# Design review: a nanobody against a type I restriction-modification specificity protein

The target is a type I restriction-modification DNA specificity domain-containing protein from Bacillota. All structures and binding outcomes here are computed predictions, not measurements.

Target sequence: MFGDPITNSKEWNTFELREGIKEIKYGTSKPPIFSEEGIPFVRATNIKFGRIIENDMKYISEYEAEKIEKCKLSLGDTIIVRSGANTGDNAFVSEEYVGSYGGYDIIVKLNEKINYIFLNALLNSIYRETIIQPLTRRAGQPHLNSEQIQSLVIYNPPIELQNQFADFVKQVDKLKFILHLV

Starting nanobody: DVQLVESGGGLVQPGGSLRLSCAASGRTISTLNMGWFRQAPGKEREFVVAIIRGSSTDDAVSLEGRFTISRDNAKNTVYLQINSLRPEDTAVYYCASLVTTVIVYTDDEDDFHYWGQGTLVTVSS

A model of the two together, with the target as the first chain:
């Protein structure tokens, strides 16, 4: 739809991602005490293929959640893994994870200049391997910081087109969900 | 182009309190994220507390409630108040700053652009 994000052959306007960011929050460095049930606690292992997955999901009590209120997830937040083997993996927060808590990773809250589903598709395209992956390996240990995330240059099609794309993605996701329930 | 100079370190007794100062020059601190880190002997440098540009001290993020950060915009200075001092608080304390146009809540030392030389705090047993 928008063309190759590396070559930008359709010549969309570009900006540094900081222009689309409202705020960036780092998650907690101290793991909370986990419970058998409660509020989901999203870790790097739960971030696959641009989505939050339930495999080996950990949970926390409301008491533990109060200690890490800064890590609370809102609809459309982008979570980016900042260290370890999966550095650069990312997902958006969907409705079922609103009010969950993020762990160690970076929580990016977007402003109105960029649609979070559009950004997710871009970051999980060839952009992931071509632009993000090389950044993670410069210092030996895989690592990303907020300055590197803010400095990512992306194409920025008109927001109306981004929203149309996001609506299409949501419809495709609905169809996949319905088919799996059959 | 931000220069940071810490002061106020020294020898204190357990249970005491200490206030560290960080004088900044080159930019006004109201436009900076300001933070404190510490490094105990033989340990990795760790985050202590930070305050986001333009915010009040009530919005500061800290490792523990014993550490509070404040700023004096007129003196272009931030302060670290350390209460209920313990021997494990013995460390070199570093002031750091981050220049940003985006609101950033970070405890990652790699995000901070400018660093002071540090001031030693020793808590005797």
């Amino acid at each position: 739809m928008f063309g190759d994000p590396i070559t930008n052959s359709k010549e969309w306007n570009t900006f540094e991602l900081r222009e689309g960011i409202k705020e960036i929050k780092y998650g907690t460095s101290k793991p909370p005490i986990f419970s058998e049930e409660g509020i989901p606690f999203v870790r790097a292992t739960n971030i696959k293929f641009g989505r939050i997955i339930e495999n080996d999901m950990k949970y926390i009590s409301e008491y533990e959640a109060e200690k890490i209120e800064k890590c609370k997830l809102s609809l459309g937040d982008t979570i980016i893994v900042r260290s370890g083997a999966n550095t650069g993996d990312n997902a958006f927060v969907s409705e079922e994870y609103v009010g969950s808590y993020g762990g160690y990773d970076i929580i990016v809250k977007l402003n109105e200049k960029i649609n979070y589903i559009f950004l997710n598709a871009l970051l999980n395209s060839i952009y992931r391997e071509t632009i993000i992956q090389p950044l993670t390996r410069r210092a030996g240990q895989p690592h990303l910081n907020s300055e590197q995330i803010q400095s990512l240059v992306i194409y920025n099609p008109p927001i109306e087109l981004q929203n149309q794309f996001a609506d299409f993605v949501k419809q495709v996701d609905k169809l996949k969900f319905i088919l799996h329930l059959v | 182009d931000v220069q940071l100079v810490e002061s106020g370190g020294g020898l204190v007794q357990p249970g005491g309190s200490l206030r560290l100062s960080c004088a900044a020059s080159g930019r006004t601190i109201s436009t900076l994220n300001m933070g404190w880190f510490r490094q105990a002997p033989g340990k990795e440098r760790e985050f202590v507390v930070a305050i986001i540009r333009g915010s009040s001290t009530d919005d500061a993020v800290s490792l523990e409630g014993r550490f509070t950060i404040s700023r004096d915009n007129a003196k272009n200075t931030v302060y670290l108040q350390i209460n209920s001092l313990r021997p494990e608080d013995t460390a070199v304390y570093y002031c750091a700053s981050l220049v940003t146009t985006v609101i950033v809540y970070t405890d990652d030392e790699d995000d901070f652009h400018y660093w002071g030389q540090g001031t030693l705090v020793t808590v005797s047993s």

Numbering runs sequentially along each chain. The starting design meets the target through CDR3. Binder Ile103 and Tyr105 pair with a target strand through backbone hydrogen bonds to its Ile24 and Tyr26, with Val102 and Thr106 packing alongside. Binder Asp107 and Asp108 form salt bridges with target Arg82, and binder Asp111 hydrogen-bonds to target Tyr26 and Ser146.

Each mutant is built on, and compared with, the best design so far. Mutations carry forward only where stated.

## The CDR3 strand and its flanks

Val102Tyr + Thr106Val changes a valine lying against target Arg18, Ile21, Glu23 and Gln150, and a threonine against target Tyr26. Predicted binding is much weaker, and no reliable pose emerges. Tyrosine may be too bulky here, but the two effects cannot be separated.

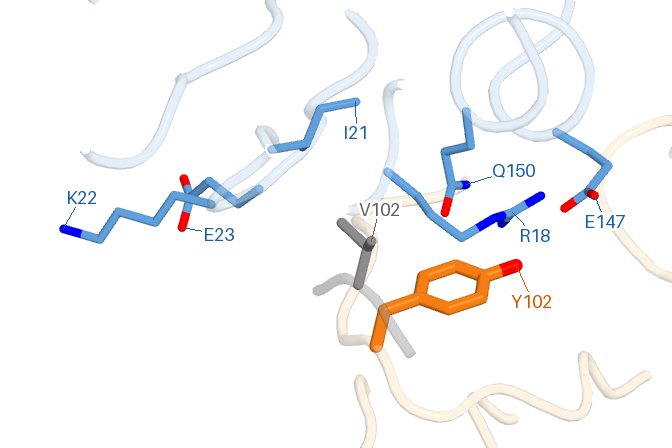
Val102Tyr is overlaid on the earlier pose, with the old side chain gray, the new one orange, and target residues including Arg18, Glu23 and Gln150 blue. The close-ups each come from a single predicted structure, whose polar contacts are dashed; the discussion ignores those that don't recur across predictions.

Leu98Tyr replaces a CDR3 leucine with no lasting target contact. Predicted binding is stronger, and the mutation is kept. The tyrosine makes no persistent contact either, but binder Val104 now rests on target Ile24, suggesting an indirect effect on the loop.

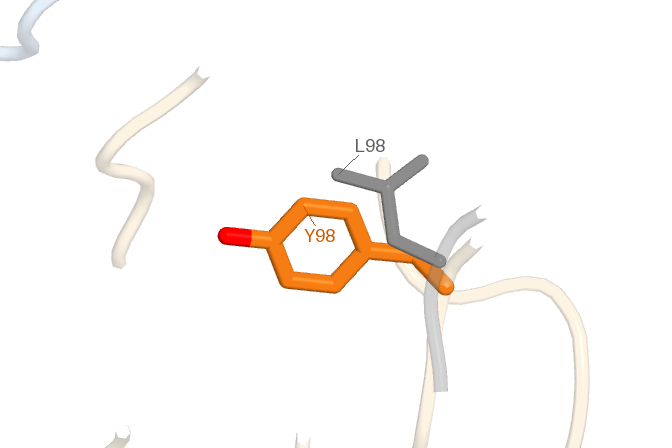
Leu98Tyr is shown with no target residue close enough to draw.

Asp110Thr alters a residue that only grazes target His143 and Asn145. The mutant has stronger predicted binding and becomes the best design so far. Thr110 packs against that histidine and hydrogen-bonds to the asparagine through both backbone and side chain, while binder Asp111 gains a bond to the backbone of target Glu147. A small, neutral hydroxyl side chain seems to fit this loop more closely.

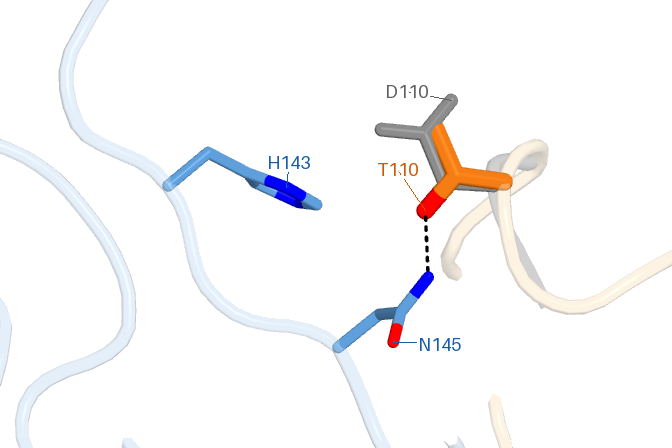
Asp110Thr appears beside target His143 and Asn145.

Val104Thr puts a hydroxyl on the side chain resting on target Ile24. Predicted binding becomes much weaker. Thr104 bonds to that residue's backbone and both touches and hydrogen-bonds to target Glu23, which apparently cannot replace the nonpolar packing.

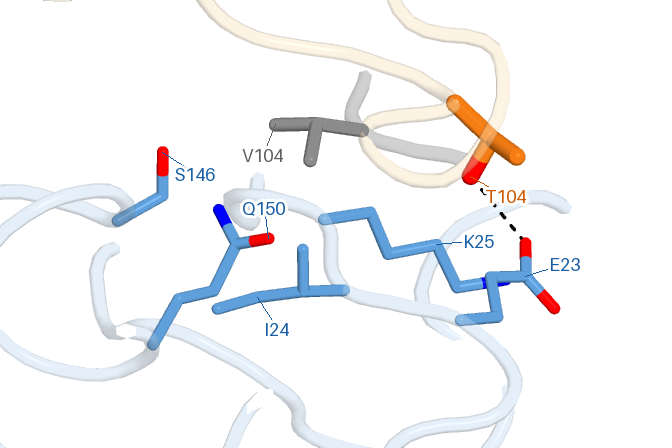
Val104Thr is shown with target Glu23, Ile24 and Lys25.

Thr110Met replaces the threonine engaging target His143 and Asn145. The result is weaker predicted binding. Methionine still touches the histidine, but the bonds to the asparagine disappear, a likely cause, along with some packing by binder Tyr105 and Asp111.

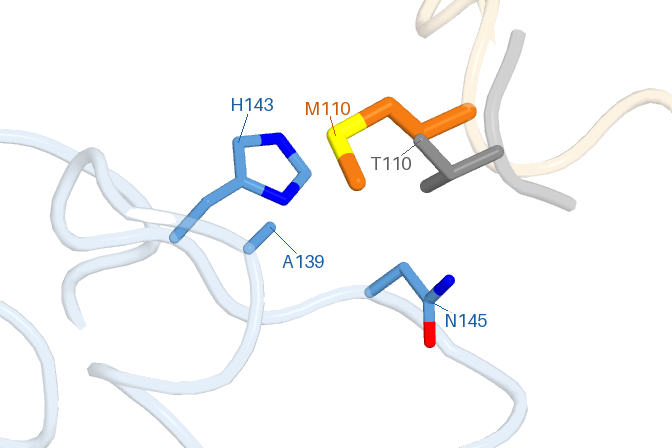
Thr110Met appears with target Ala139, His143 and Asn145.

## CDR2 and the paired strand

Ile52Ala + Thr57Pro changes two CDR2 residues, neither in regular contact with the target. Predicted binding is stronger, and both carry forward. They still make no regular contact, but binder Tyr98 now hydrogen-bonds to target Ser146 and Glu147, while binder Tyr105 leaves target Glu23. One or both mutations may change how CDR3 settles.

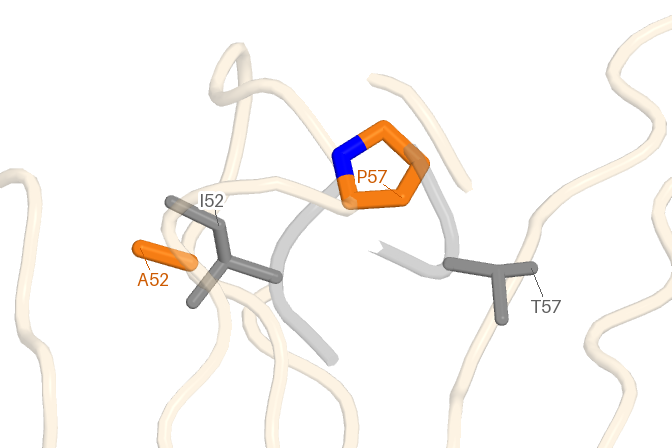
Ile52Ala + Thr57Pro is shown with no target residue within drawing range.

Ile103Lys + Thr106Met replaces side chains lying against target Glu23 and Tyr26, respectively. Predicted binding is far weaker, with no dependable placement of the binder. Losing two β-branched residues may destabilize the strand, although neither mutation is tested alone.

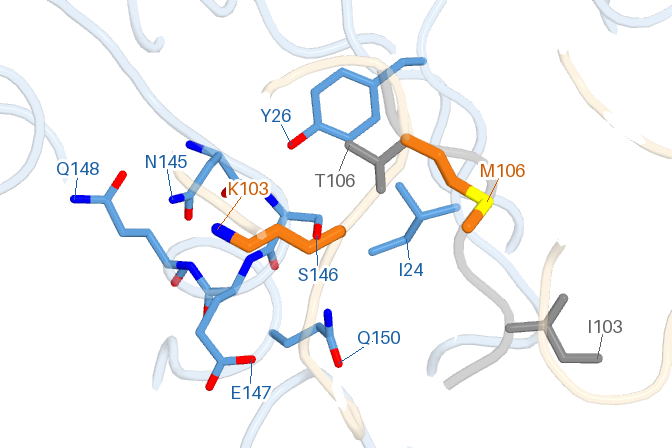
Ile103Lys + Thr106Met is overlaid on the earlier pose near target Ile24, Tyr26 and Ser146.

Val104Tyr enlarges the side chain on target Ile24. This gives much weaker predicted binding and leaves the pose uncertain. The ring probably needs more room than the paired strands allow.

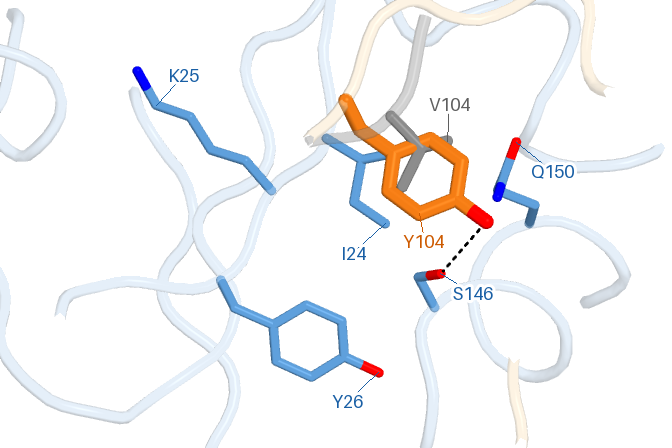
Val104Tyr appears among target Ile24, Tyr26, Ser146 and Gln150.

Ile103Leu + Tyr105Leu changes the two strand-pairing residues, whose side chains touch target Glu23 and Lys25. Predicted binding is much weaker. Both leucines retain those contacts and the backbone bonds, so local contacts do not explain the result. Elsewhere, binder Thr110 gains a bond to target His143, but binder Tyr98 loses two of its hydrogen-bond partners and Val102 leaves target Ile24, suggesting a shifted loop.

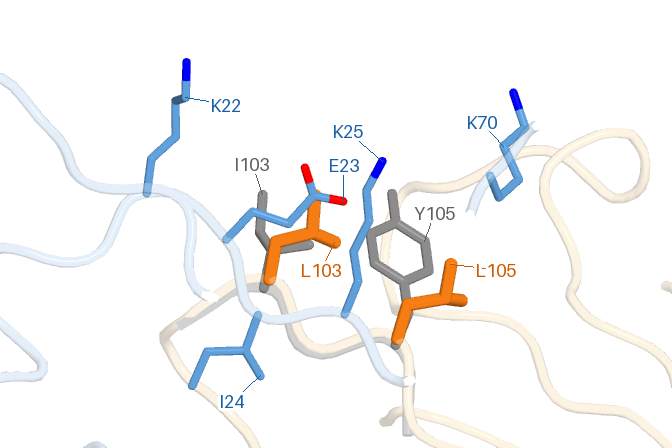
Ile103Leu + Tyr105Leu is shown with target Glu23, Ile24, Lys25 and Lys70.

## Between the target's strand and helix

Tyr98Gly + Ile103Arg removes the ring bonded to target Ser146, Glu147 and Gln150, and replaces the isoleucine on target Glu23. Predicted binding is weaker. Arg103 keeps the backbone pairing and forms a salt bridge with that glutamate, while Gly98 has no lasting contact. The lost tyrosine contacts may outweigh the new charge pair.

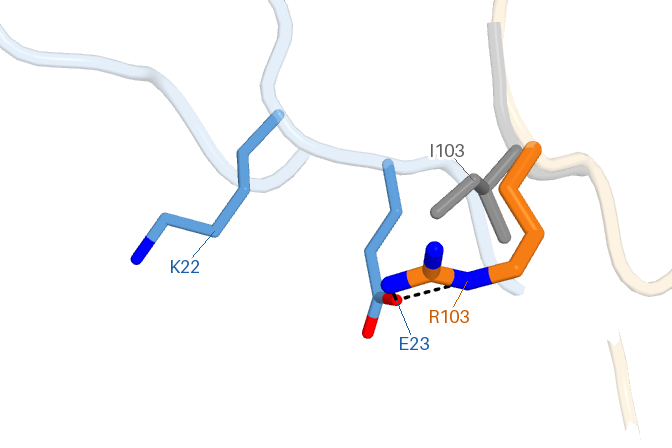
Ile103Arg appears beside target Lys22 and Glu23.

Tyr98Arg changes only that helix-bonded tyrosine. Here predicted binding is much weaker. Arginine touches target Glu147 without reproducing the hydrogen bonds, and binder Thr100 loses its bond to target Gln150. Complementary charge seems a poor substitute for the tyrosine's shape and bonding.

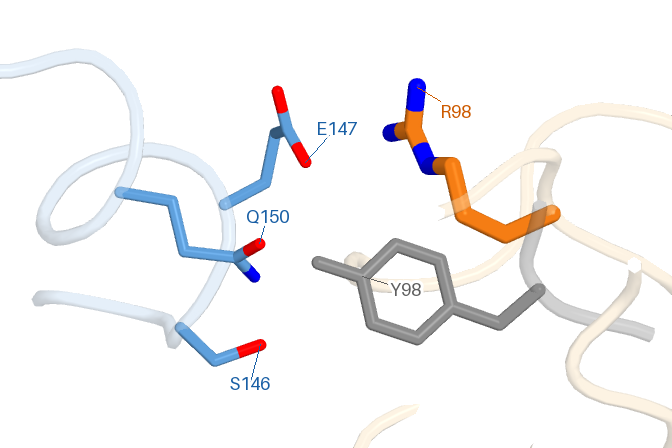
Tyr98Arg is shown with target Ser146, Glu147 and Gln150.

Val104Ser puts a smaller, polar residue in place of the valine on target Ile24. Much weaker predicted binding follows. Serine only brushes target Ile24 and Ser146, and binder Tyr98 loses bonds to the helix. Taken with threonine and tyrosine, this points to a need for compact, nonpolar packing.

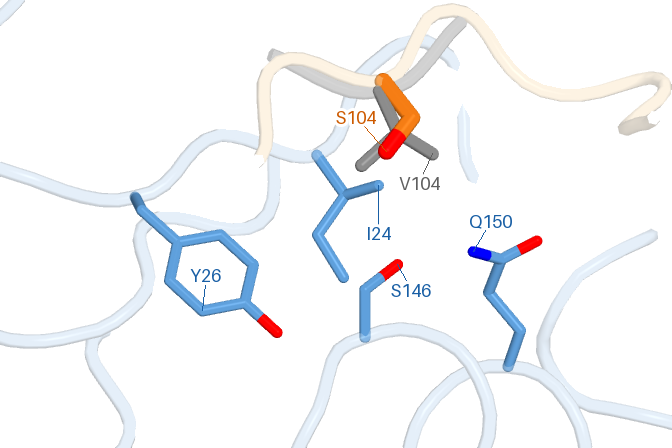
Val104Ser appears among target Ile24, Tyr26, Ser146 and Gln150.

## The acidic stretch of CDR3

Asp108Ile replaces an aspartate that leans on target Tyr26 and hydrogen-bonds to target His143. Predicted binding is much weaker, and the model finds no trustworthy pose. Isoleucine's side chain cannot supply that bond, a plausible cause.

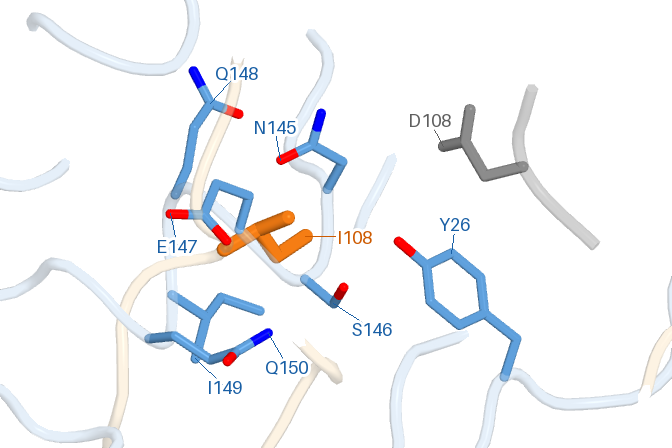
Asp108Ile is overlaid on the earlier pose near target Tyr26, Asn145 and Ser146.

Asp108Pro puts a rigid ring at the same site. Again predicted binding is far weaker and the pose unresolved. Proline removes the carboxylate and may also distort the backbone.

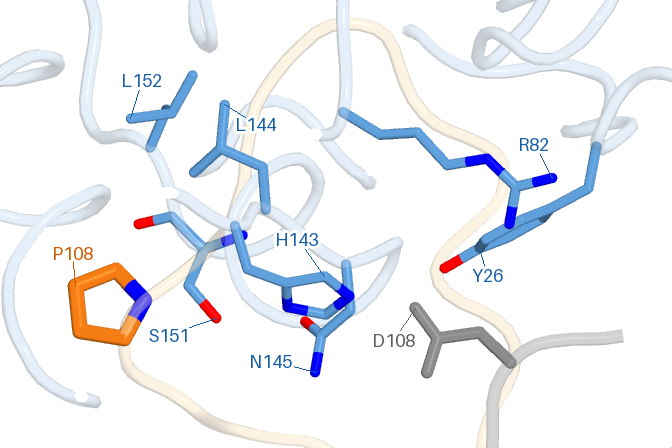
Asp108Pro is overlaid on the earlier pose near target Tyr26, Arg82 and His143.

Asp108Trp offers those same target neighbors, Tyr26 and His143, a large aromatic group. It too gives much weaker predicted binding and no reliable placement. The site appears to favor a small, charged hydrogen-bond partner.

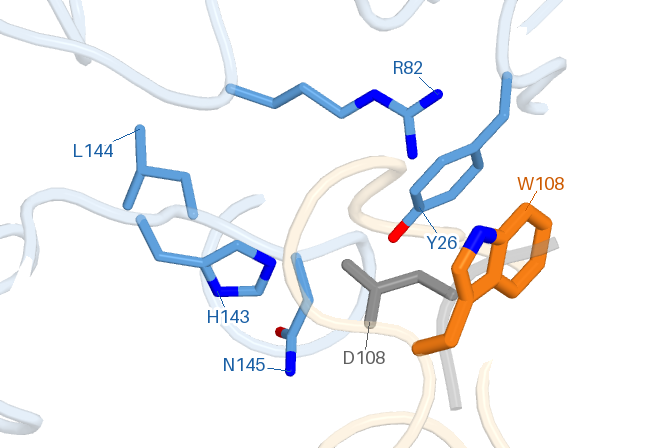
Asp108Trp is overlaid on the earlier pose beside target Tyr26, Arg82 and His143.

## The rim and the ends of the contact loop

Leu32Ile + Thr101Asp changes a CDR1 residue without stable target contact and a CDR3 residue that skims target Arg18. Predicted binding is stronger, and both are kept. Neither new residue touches the target consistently, so contacts do not explain the gain. Longer-range attraction between the aspartate and that arginine is one possibility.

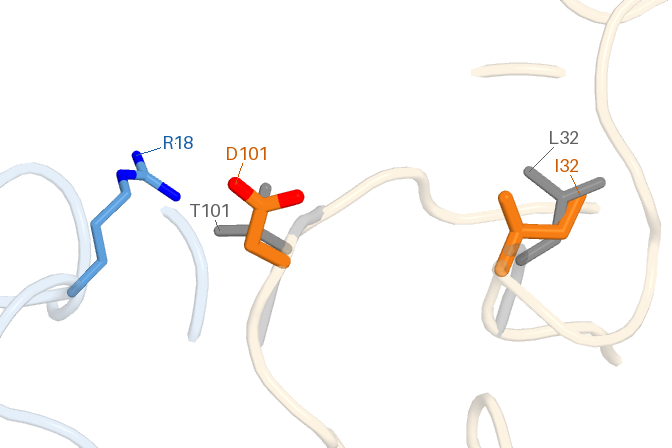
Leu32Ile + Thr101Asp is shown with target Arg18.

Asp108Ser + Thr110Ser changes both residues engaging target His143, which also touch target Tyr26 and Asn145, respectively. The pair makes predicted binding much weaker. The serines preserve the latter contacts, but neither engages the histidine, which may account for the loss.

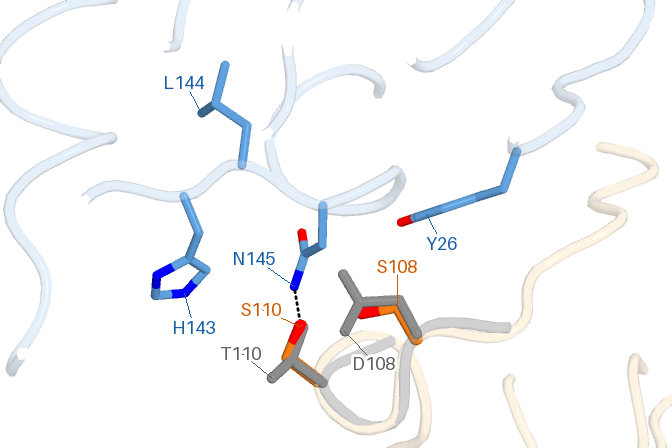
Asp108Ser + Thr110Ser appears with target Tyr26, His143, Leu144 and Asn145.

Val102Glu + Asp111Thr replaces the valine nestled among target Arg18, Ile21, Glu23, Ile24 and Gln150, and the aspartate bonded to target Tyr26, Ser146 and Glu147. Predicted binding is far weaker, with no credible pose. Charge in a partly nonpolar site, disrupted hydrogen bonds, or both could be responsible.

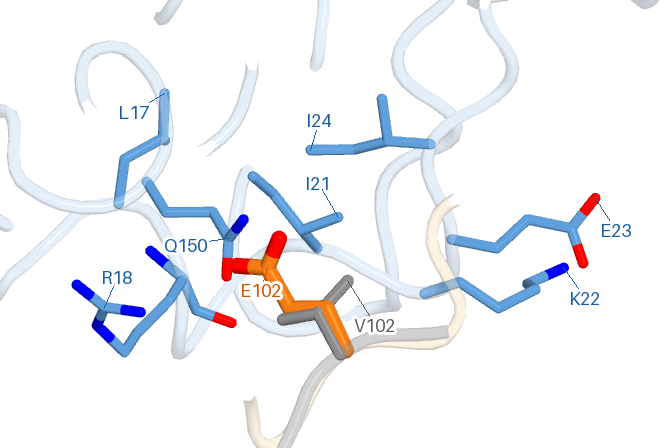
Val102Glu is overlaid on the earlier pose near target Arg18, Ile21, Glu23 and Gln150.

## The whole interface

The best design overall carries Leu32Ile + Ile52Ala + Thr57Pro + Leu98Tyr + Thr101Asp + Asp110Thr. Its predicted binding is much stronger than the starting design's, and its interface is modeled with confidence.

Final sequence: DVQLVESGGGLVQPGGSLRLSCAASGRTISTINMGWFRQAPGKEREFVVAIARGSSPDDAVSLEGRFTISRDNAKNTVYLQINSLRPEDTAVYYCASYVTDVIVYTDDETDFHYWGQGTLVTVSS

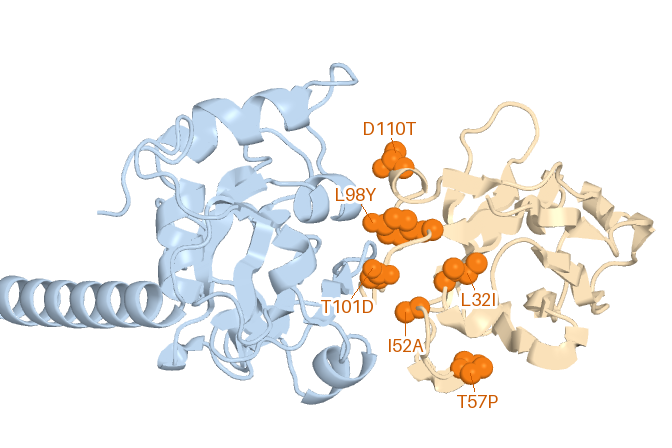
The final complex shows the target in pale blue, the binder in pale orange, and side chains differing from the start as orange spheres.

The predictions favor a CDR3 strand paired with target Ile24 and Tyr26. Along that binder strand, they favor compact, nonpolar valine at 104 and retaining Val102, Ile103, Tyr105 and Thr106, though those four are changed only in double mutants.

Around it, they favor precise polar contacts: binder Tyr98 and Asp111 at the target helix beginning at Ser146, and binder Asp108 and Thr110 at the target loop holding His143 and Asn145. Binder Asp107 keeps its salt bridge to target Arg82 but is untested. Positions without direct contact, including those in CDR2, also merit exploration.

The models argue against polar or bulky residues at binder position 104, hydrophobic replacements at 108, methionine at 110 and arginine at 98.